The surface this nanobody covers on its target, a bacterial endonuclease domain-containing protein, is a short strand with helices beside it. The strand offers backbone hydrogen-bonding groups and several hydrophobic side chains, while the helices mix acidic residues with nonpolar patches.

Target sequence: MPERLTPLARRLRREATHAERKVWNMLRERPLGFKFRRQQPVEGHIAEFACSEVKLIIEVDGGQHFENAEDDARTLKLEAAGRTVIRFWNIDVHEAMDGVYDQVADALRALQHVQQPPHPEDGFQE

Starting nanobody: QVQLVESGGGLVQAGGSLRLSCAASGSTGRITFAGWYRQAPGKQRELVAAIYSNGRTYYADSVKGRFTLSRDNAKNTVYLQMNSLKPEDTAVYYCNVISYRPYWGQGTQVTVSS

This is the structural model for those sequences.
Amino acid sequence: MPERLTPLARRLRREATHAERKVWNMLRERPLGFKFRRQQPVEGHIAEFACSEVKLIIEVDGGQHFENAEDDARTLKLEAAGRTVIRFWNIDVHEAMDGVYDQVADALRALQHVQQPPHPEDGFQE
Amino acid sequence: QVQLVESGGGLVQAGGSLRLSCAASGSTGRITFAGWYRQAPGKQRELVAAIYSNGRTYYADSVKGRFTLSRDNAKNTVYLQMNSLKPEDTAVYYCNVISYRPYWGQGTQVTVSS
Repeated sequence: MPERLTPLARRLRREATHAERKVWNMLRERPLGFKFRRQQPVEGHIAEFACSEVKLIIEVDGGQHFENAEDDARTLKLEAAGRTVIRFWNIDVHEAMDGVYDQVADALRALQHVQQPPHPEDGFQE
Repeated sequence: QVQLVESGGGLVQAGGSLRLSCAASGSTGRITFAGWYRQAPGKQRELVAAIYSNGRTYYADSVKGRFTLSRDNAKNTVYLQMNSLKPEDTAVYYCNVISYRPYWGQGTQVTVSS
């Protein structure tokens, strides 16, 4: 590795890893019966958590502000591939995990309805 | 930091219309989800309408055909057009917007009288 992490960057990475583990511990219990996979290849990228059944991707943001442009570009590519991306801040995971669960559950319920068979050729218009 | 400003609620007679607005201010970044929830007294909060990151929309069965969700990306604003309002639509309506994390508005009261 040509670069070294600063003390602050190392702390932020540890906190993100802990947040990712908390989210995985919830997702591996198959909320509402939906199966999630970790580190799933999706359209040339690696999704942190993916549910293929409803094309939902969940990612935990580590809070590195200087890297936000790369996160936005990644999200755009996943969305162009038909995926829905929901992001959580690692602090929300640590401090408000029940809220994280509720929003994931709401998305799973709603996206079941969006997954109804599309009409030929053109999908929904917003 | 993102702040949501909700507006457009109020008192309206049954059969009338209201348009709710949710303007996201501050450094919002890319909005990947926007939706409206509502909560009537003594009931649980329910998702009413949503637009997901790929542009697909969701409407609860109780509002299909009457409510229309739209957005203005230049203004970072999401709208809920509510037509043919019924007393059963009376609730506090909450905007929920996700960019880097979920944000919630403070709620706006909608009251539909018969």

Nothing here is measured in a lab: the structures and every outcome are computed predictions. Numbering is sequential along each chain and follows no antibody scheme. Each round mutates the current lead, initially the starting nanobody, and is compared with it.

## Round 1: Y52->W/S53->Q

Can Y52->W/S53->Q be made without losing binding? No, predicted binding drops.

In the lead's CDR2, Y52 rests against target T84, A110 and L111, and S53 hydrogen-bonds to target E79 and the backbone of target V85. With both side chains enlarged, the binder cannot be placed reliably. Crowding is a plausible cause, but the two mutations cannot be judged separately.

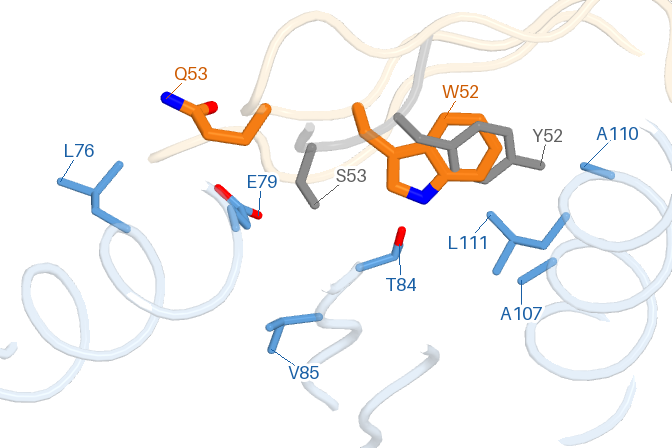
Y52->W/S53->Q near target E79, T84, V85 and L111, with old side chains in gray, new ones in orange and target residues in blue. Each close-up shows one of several predicted models, with close polar atoms joined by dashes; the text goes by what most predictions agree on, which may be fewer bonds.

## Round 2: T57->A

Is binding gained or reduced with T57->A? Probably reduced, though the prediction leaves some doubt.

T57, in CDR2, only grazes target V114. Alanine removes its hydroxyl and methyl groups, and the variant has no dependable bound model. So faint a contact does not explain the result.

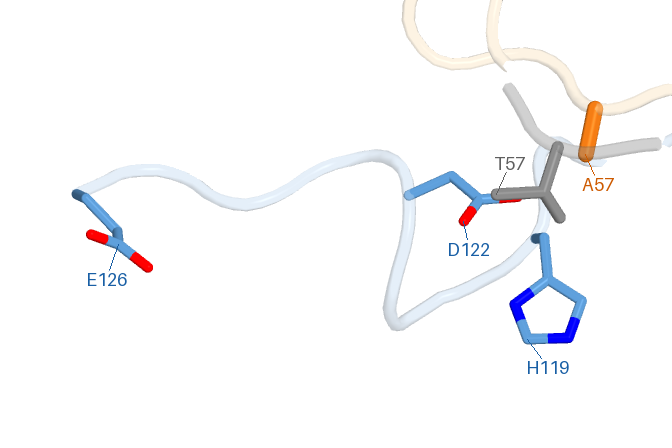
T57->A, shown with target H119, D122 and E126.

## Round 3: S53->Y

Should S53->Y be considered a downgrade from the current lead? Yes, a large predicted downgrade.

The binder's serine holds its hydroxyl close to the main chain, where it bonds to target E79 and the V85 backbone. Tyrosine carries its hydroxyl at the far end of a ring, probably too far out to do the same job. The variant's position is too uncertain to assign new contacts.

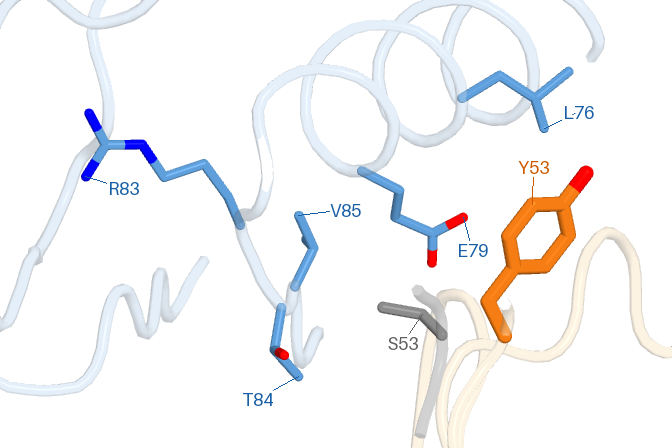
S53->Y beside target L76, E79, T84 and V85.

## Round 4: S53->A

Does S53->A weaken the interaction with the target? Yes, the modelled interaction weakens.

Alanine should fit wherever serine does, yet no convincing complex emerges. Since it lacks the hydroxyl that can bond to target E79, this CDR2 position seems to need polarity as well as small size.

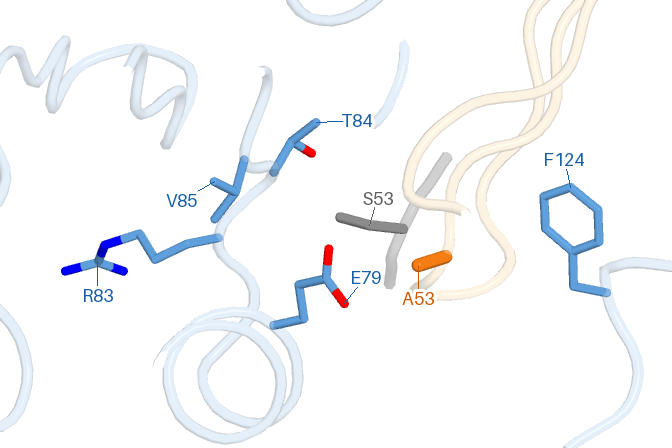
S53->A with target E79, R83, T84 and V85.

## Round 5: S53->I

Is S53->I a gain or a loss for binding? A large loss, by prediction.

Isoleucine replaces the binder's hydrogen-bonding serine with a branched hydrocarbon, and the binding mode is left unresolved. It may both crowd the target strand and leave the charge of target E79 without a partner.

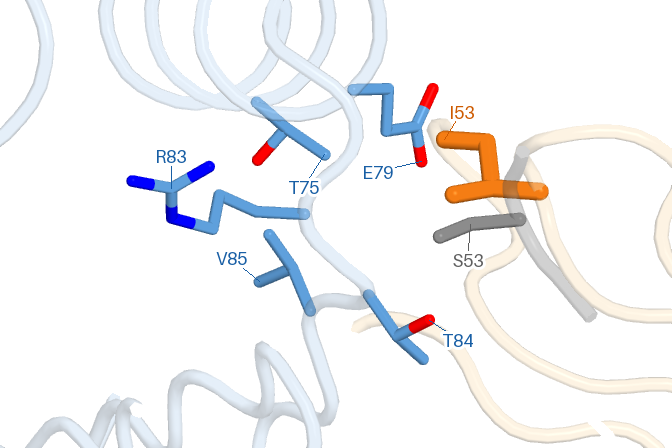
S53->I laid onto the earlier design's pose, near target T75, E79, T84 and V85.

## Round 6: R101->W

What's the verdict on R101->W? Unfavorable, with weaker binding expected.

R101, in CDR3, lies against target W89 and forms a salt bridge with target D92. Tryptophan swaps a flexible, charged chain for a rigid double ring, and the variant has no trustworthy placement. A bulky, largely nonpolar group may sit poorly beside that acidic residue.

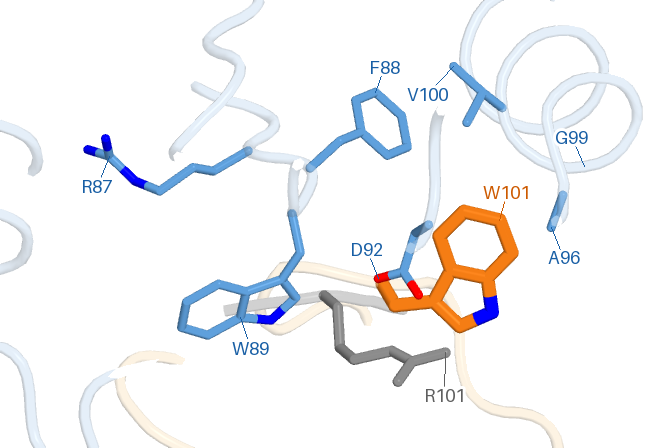
R101->W near target F88, W89 and D92.

## Round 7: P102->I

Can P102->I be made without losing binding? Yes, binding is predicted to improve.

P102, in CDR3, touches target F88 and Q103. Isoleucine keeps the F88 contact and reaches target D92, to which its backbone makes a hydrogen bond. Proline has no backbone NH to donate, so supplying one may account for the gain.

The binder also shifts. Its Y37 gains a hydrogen bond to target Q103, its Y52 meets target I86 and leaves L111, and its N54 meets target T84, while its T32 loses a bond to the target V85 backbone. P102->I is carried forward.

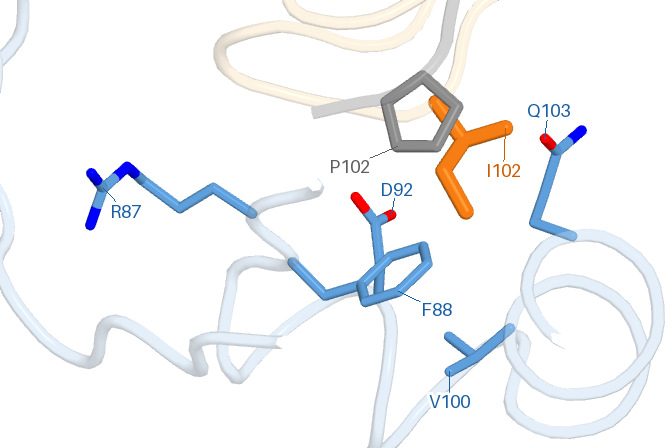
P102->I among target F88, D92, V100 and Q103.

## Round 8: S27->L/R101->F

Is binding gained or reduced with S27->L/R101->F? Reduced, according to the prediction.

In the current lead, S27 of CDR1 touches target F66 and hydrogen-bonds to target E67, whereas leucine finds no lasting contact. Phenylalanine at binder position 101 lies against target W89, I91 and D92, but gives up arginine's salt bridges to target D92 and E95. The binder moves, and its Y37 loses the bond to target Q103. Either mutation could be responsible, and neither is kept.

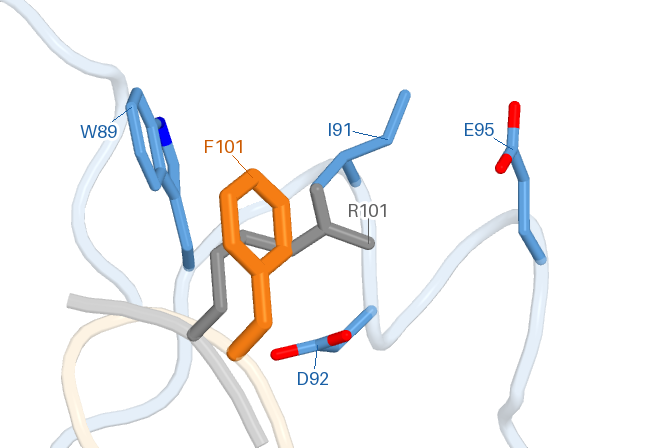
R101->F with target W89, I91, D92 and E95.

## Round 9: Y52->E/N54->F

Should Y52->E/N54->F be considered a downgrade from the current lead? Yes, the computed downgrade is large.

The binder's Y52 now lies on a mostly nonpolar patch of target T84, I86, A107 and A110. Its CDR2 neighbor N54 touches target E79 and hydrogen-bonds to target T84. Glutamate would bring a charge onto the patch, and phenylalanine cannot make asparagine's side-chain hydrogen bonds. Both are plausible costs, but the variant yields no reliable complex in which to check them.

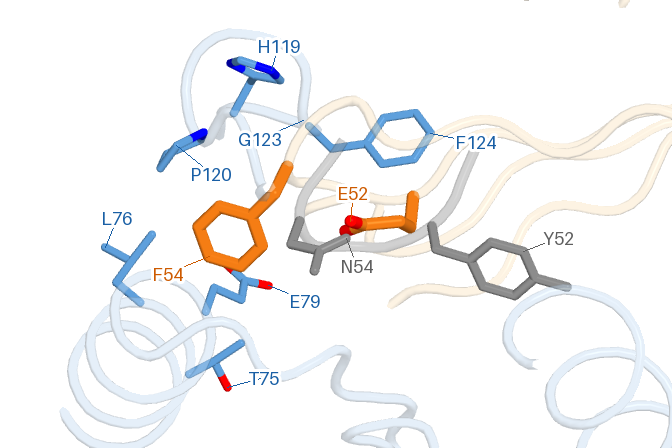
Y52->E/N54->F laid onto the earlier design's pose, with target T75, L76, E79 and F124.

## Round 10: T32->D/I98->L

Does T32->D/I98->L weaken the interaction? No, the modelled interaction tightens greatly.

T32, in CDR1, only brushes the target strand. Aspartate sits against target I86 and R87, forming a salt bridge with R87 and a hydrogen bond to its backbone. In CDR3, I98 touches target Q103, while leucine reaches the hydrophobic target residues I86 and F88.

As the binder resettles, its Y100 pairs backbone to backbone with target W89, and its I102 meets target G99 and V100. Binder Y37 loses its bond to target Q103, and binder Y52 and S53 lose packing against target A110 and E79 respectively. Charge pairing and better hydrophobic fit may both contribute, in unknown shares. Both mutations join the lead.

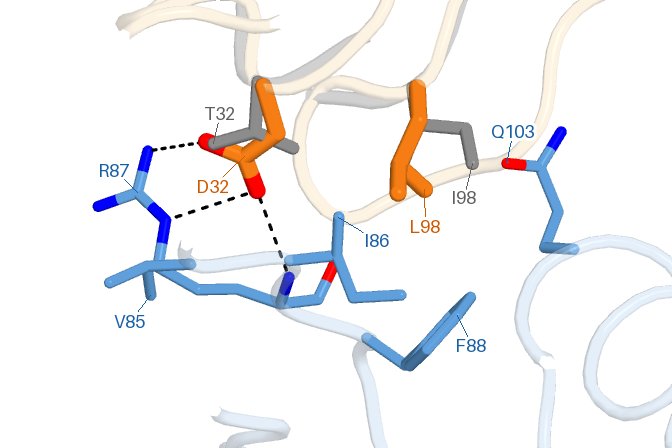
T32->D/I98->L with target V85, I86, R87, F88 and Q103.

## Round 11: R30->K

Is R30->K a gain or a loss for binding? The prediction is a large loss.

R30, in CDR1, lies along target D72, T75 and L76, makes a salt bridge with target E79, and bonds through its backbone to target R87, whose like charge is close by. Lysine keeps the charge but lacks arginine's broad, flat tip. The variant cannot be positioned with confidence, and the contacts do not explain why so mild a change costs so much.

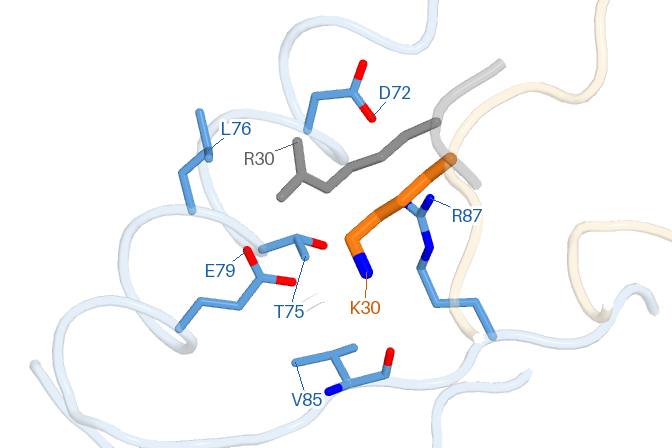
R30->K laid onto the earlier design's pose, near target D72, T75, L76, E79 and R87.

## Round 12: R30->K/Y52->L

What's the verdict on R30->K/Y52->L? Favorable: predicted binding improves.

The binder's K30 keeps the contacts with target T75 and L76, the E79 salt bridge and the bond to R87. It no longer touches target D72 or holds its charge close to target R87. Binder L52 stays on target T84 and trades I86 and A107 for L111, a natural partner for an aliphatic side chain. Elsewhere, binder F33 meets target D106, and binder N54 loses a bond to the target R83 backbone.

Only Y52->L separates this variant from the previous one, so it makes the difference when K30 is present. Its effect alongside R30 is untested. The pair is carried forward.

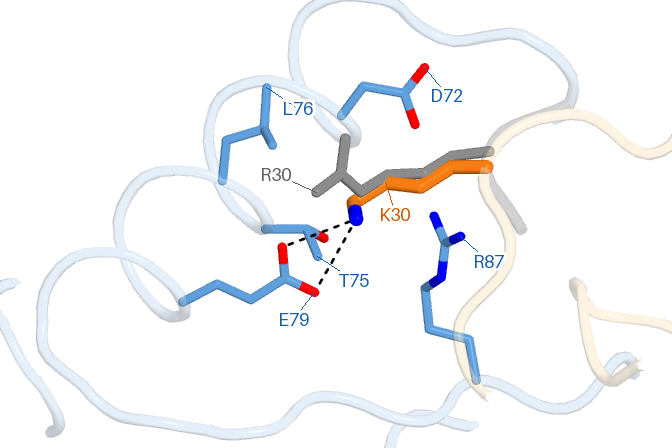
R30->K beside target D72, T75, L76, E79 and R87.

## Round 13: T57->I/R101->G

Can T57->I/R101->G be made without losing binding? Yes, binding is expected to hold about steady.

Binder position 57 stays peripheral, with isoleucine skimming target V114 and Q115. Glycine at 101 gives up the salt bridge to target D92 and nearly all contact with target W89. Binder Y100 gains target F88, while binder L52 leaves target T84 and binder I102 loses its bond to target D92.

The salt bridge thus appears dispensable here, though the two mutations could be offsetting each other. The current lead stays.

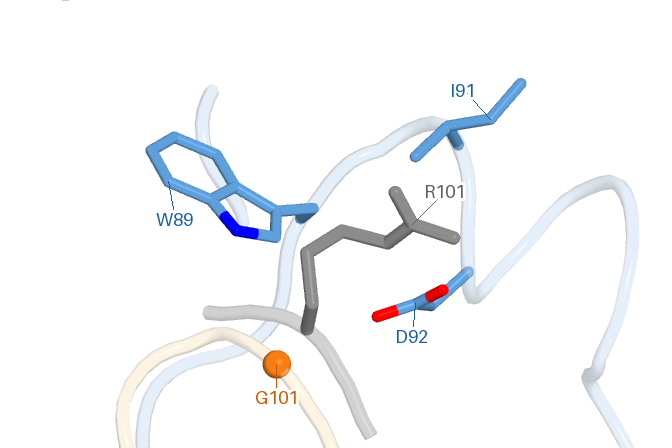
R101->G near target W89, I91 and D92.

## Round 14: Y58->I

Is binding gained or reduced with Y58->I? Sharply reduced, as computed.

Y58, in CDR2, rests on A110 and H113 of a target helix. Isoleucine touches target R109 and A110 but not H113, and as the binder shifts, its framework Y37 stops packing against target D106. The long, flat ring probably covers this helix in a way that a short branched chain cannot.

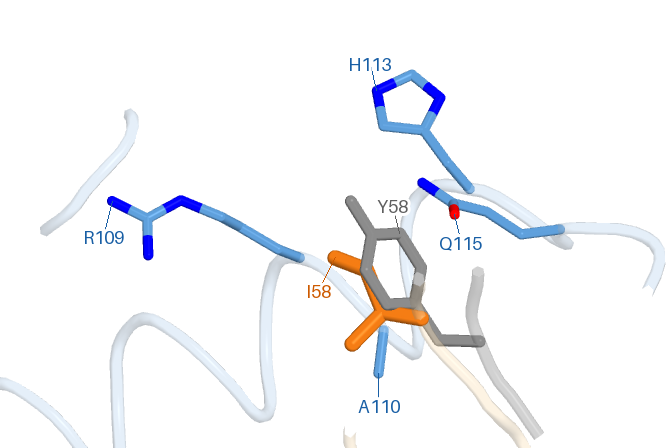
Y58->I with target R109, A110, H113 and Q115.

## Round 15: S53->R/Y100->F

Should S53->R/Y100->F be considered a downgrade from the current lead? Yes, a predicted downgrade.

The binder's R53 turns serine's hydrogen bond with target E79 into a salt bridge, but comes close to the positive target R87. The binder shifts, and its K30 loses its own bridge to E79 along with its contacts to target T75 and L76. In CDR3, F100 keeps tyrosine's packing against target D61 and R87 and adds F66 and W89, but retains backbone pairing only with W89, losing it with R87.

Arginine may simply displace K30 from their shared partner, although neither mutation is tested alone.

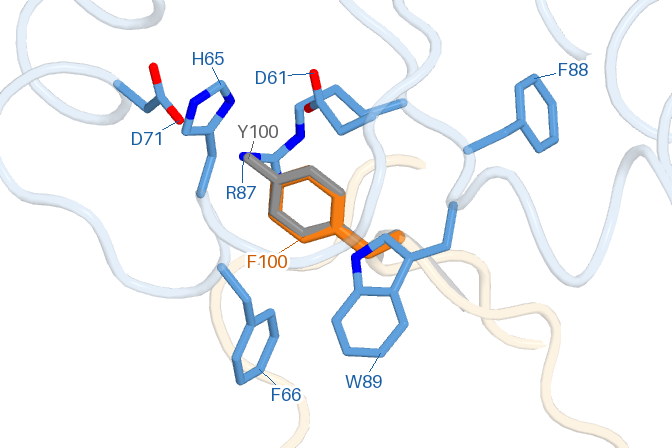
Y100->F among target D61, F66, R87 and W89.

## Round 16: R56->T/R101->L

Does R56->T/R101->L weaken the interaction? Yes, the modelled interaction is much weaker.

In CDR2, threonine touches target V114, as R56 does. Leucine at binder position 101 keeps target W89 but loses both the contact and the salt bridge with target D92, and the binder shifts. Since the glycine variant tolerates losing that bridge, its loss alone seems insufficient. Nonpolar bulk at 101 or the removal of R56 may matter, but the contacts do not settle which.

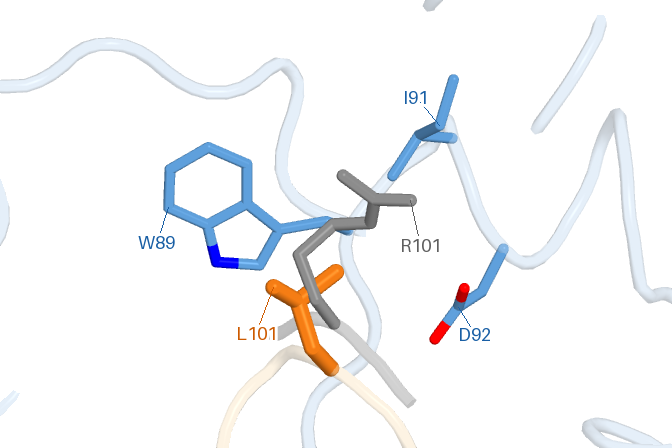
R101->L beside target W89, I91 and D92.

## What this target wants

The best design is the lead from round 12, which carries R30->K/T32->D/Y52->L/I98->L/P102->I and is predicted to bind far better than the start.

Its sequence: QVQLVESGGGLVQAGGSLRLSCAASGSTGKIDFAGWYRQAPGKQRELVAAILSNGRTYYADSVKGRFTLSRDNAKNTVYLQMNSLKPEDTAVYYCNVLSYRIYWGQGTQVTVSS

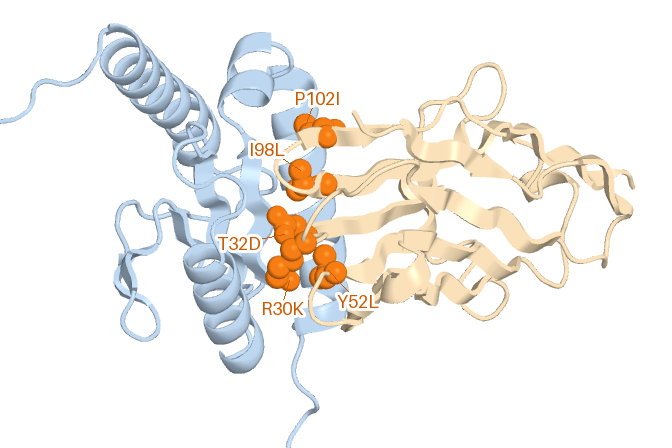
The whole final complex, with the target in pale blue, the binder in pale orange and the side chains that differ from the start as orange spheres.

The predictions favor a binder that engages both the backbone and the side chains of the target strand. An aspartate at binder position 32 pairs with target R87, aliphatic residues at 98 and 102 cover target I86 and F88 between them, and the backbone at 100 pairs with target R87 and W89. A non-proline residue at 102 can also bond to target D92.

On the flanking helices, they favor a small hydrogen-bonding serine at binder position 53 and a positive residue at 30, both facing target E79. Lysine at 30 succeeds only with leucine at 52, which reaches target L111. Tyrosine at 58 covers target A110 and H113, while binder Y37 and N96, never mutated here, hydrogen-bond to target D106 and Q103 respectively.

The predictions argue against replacing the binder's S53 or trading its Y58 for isoleucine. They also disfavor large hydrophobic residues at 101 and an acid at 52, though most of that evidence comes from paired mutations. Above all, they favor side chains that work together: a new salt bridge can come at the expense of an existing one, and a mutation that fares badly alone can belong to a better pair.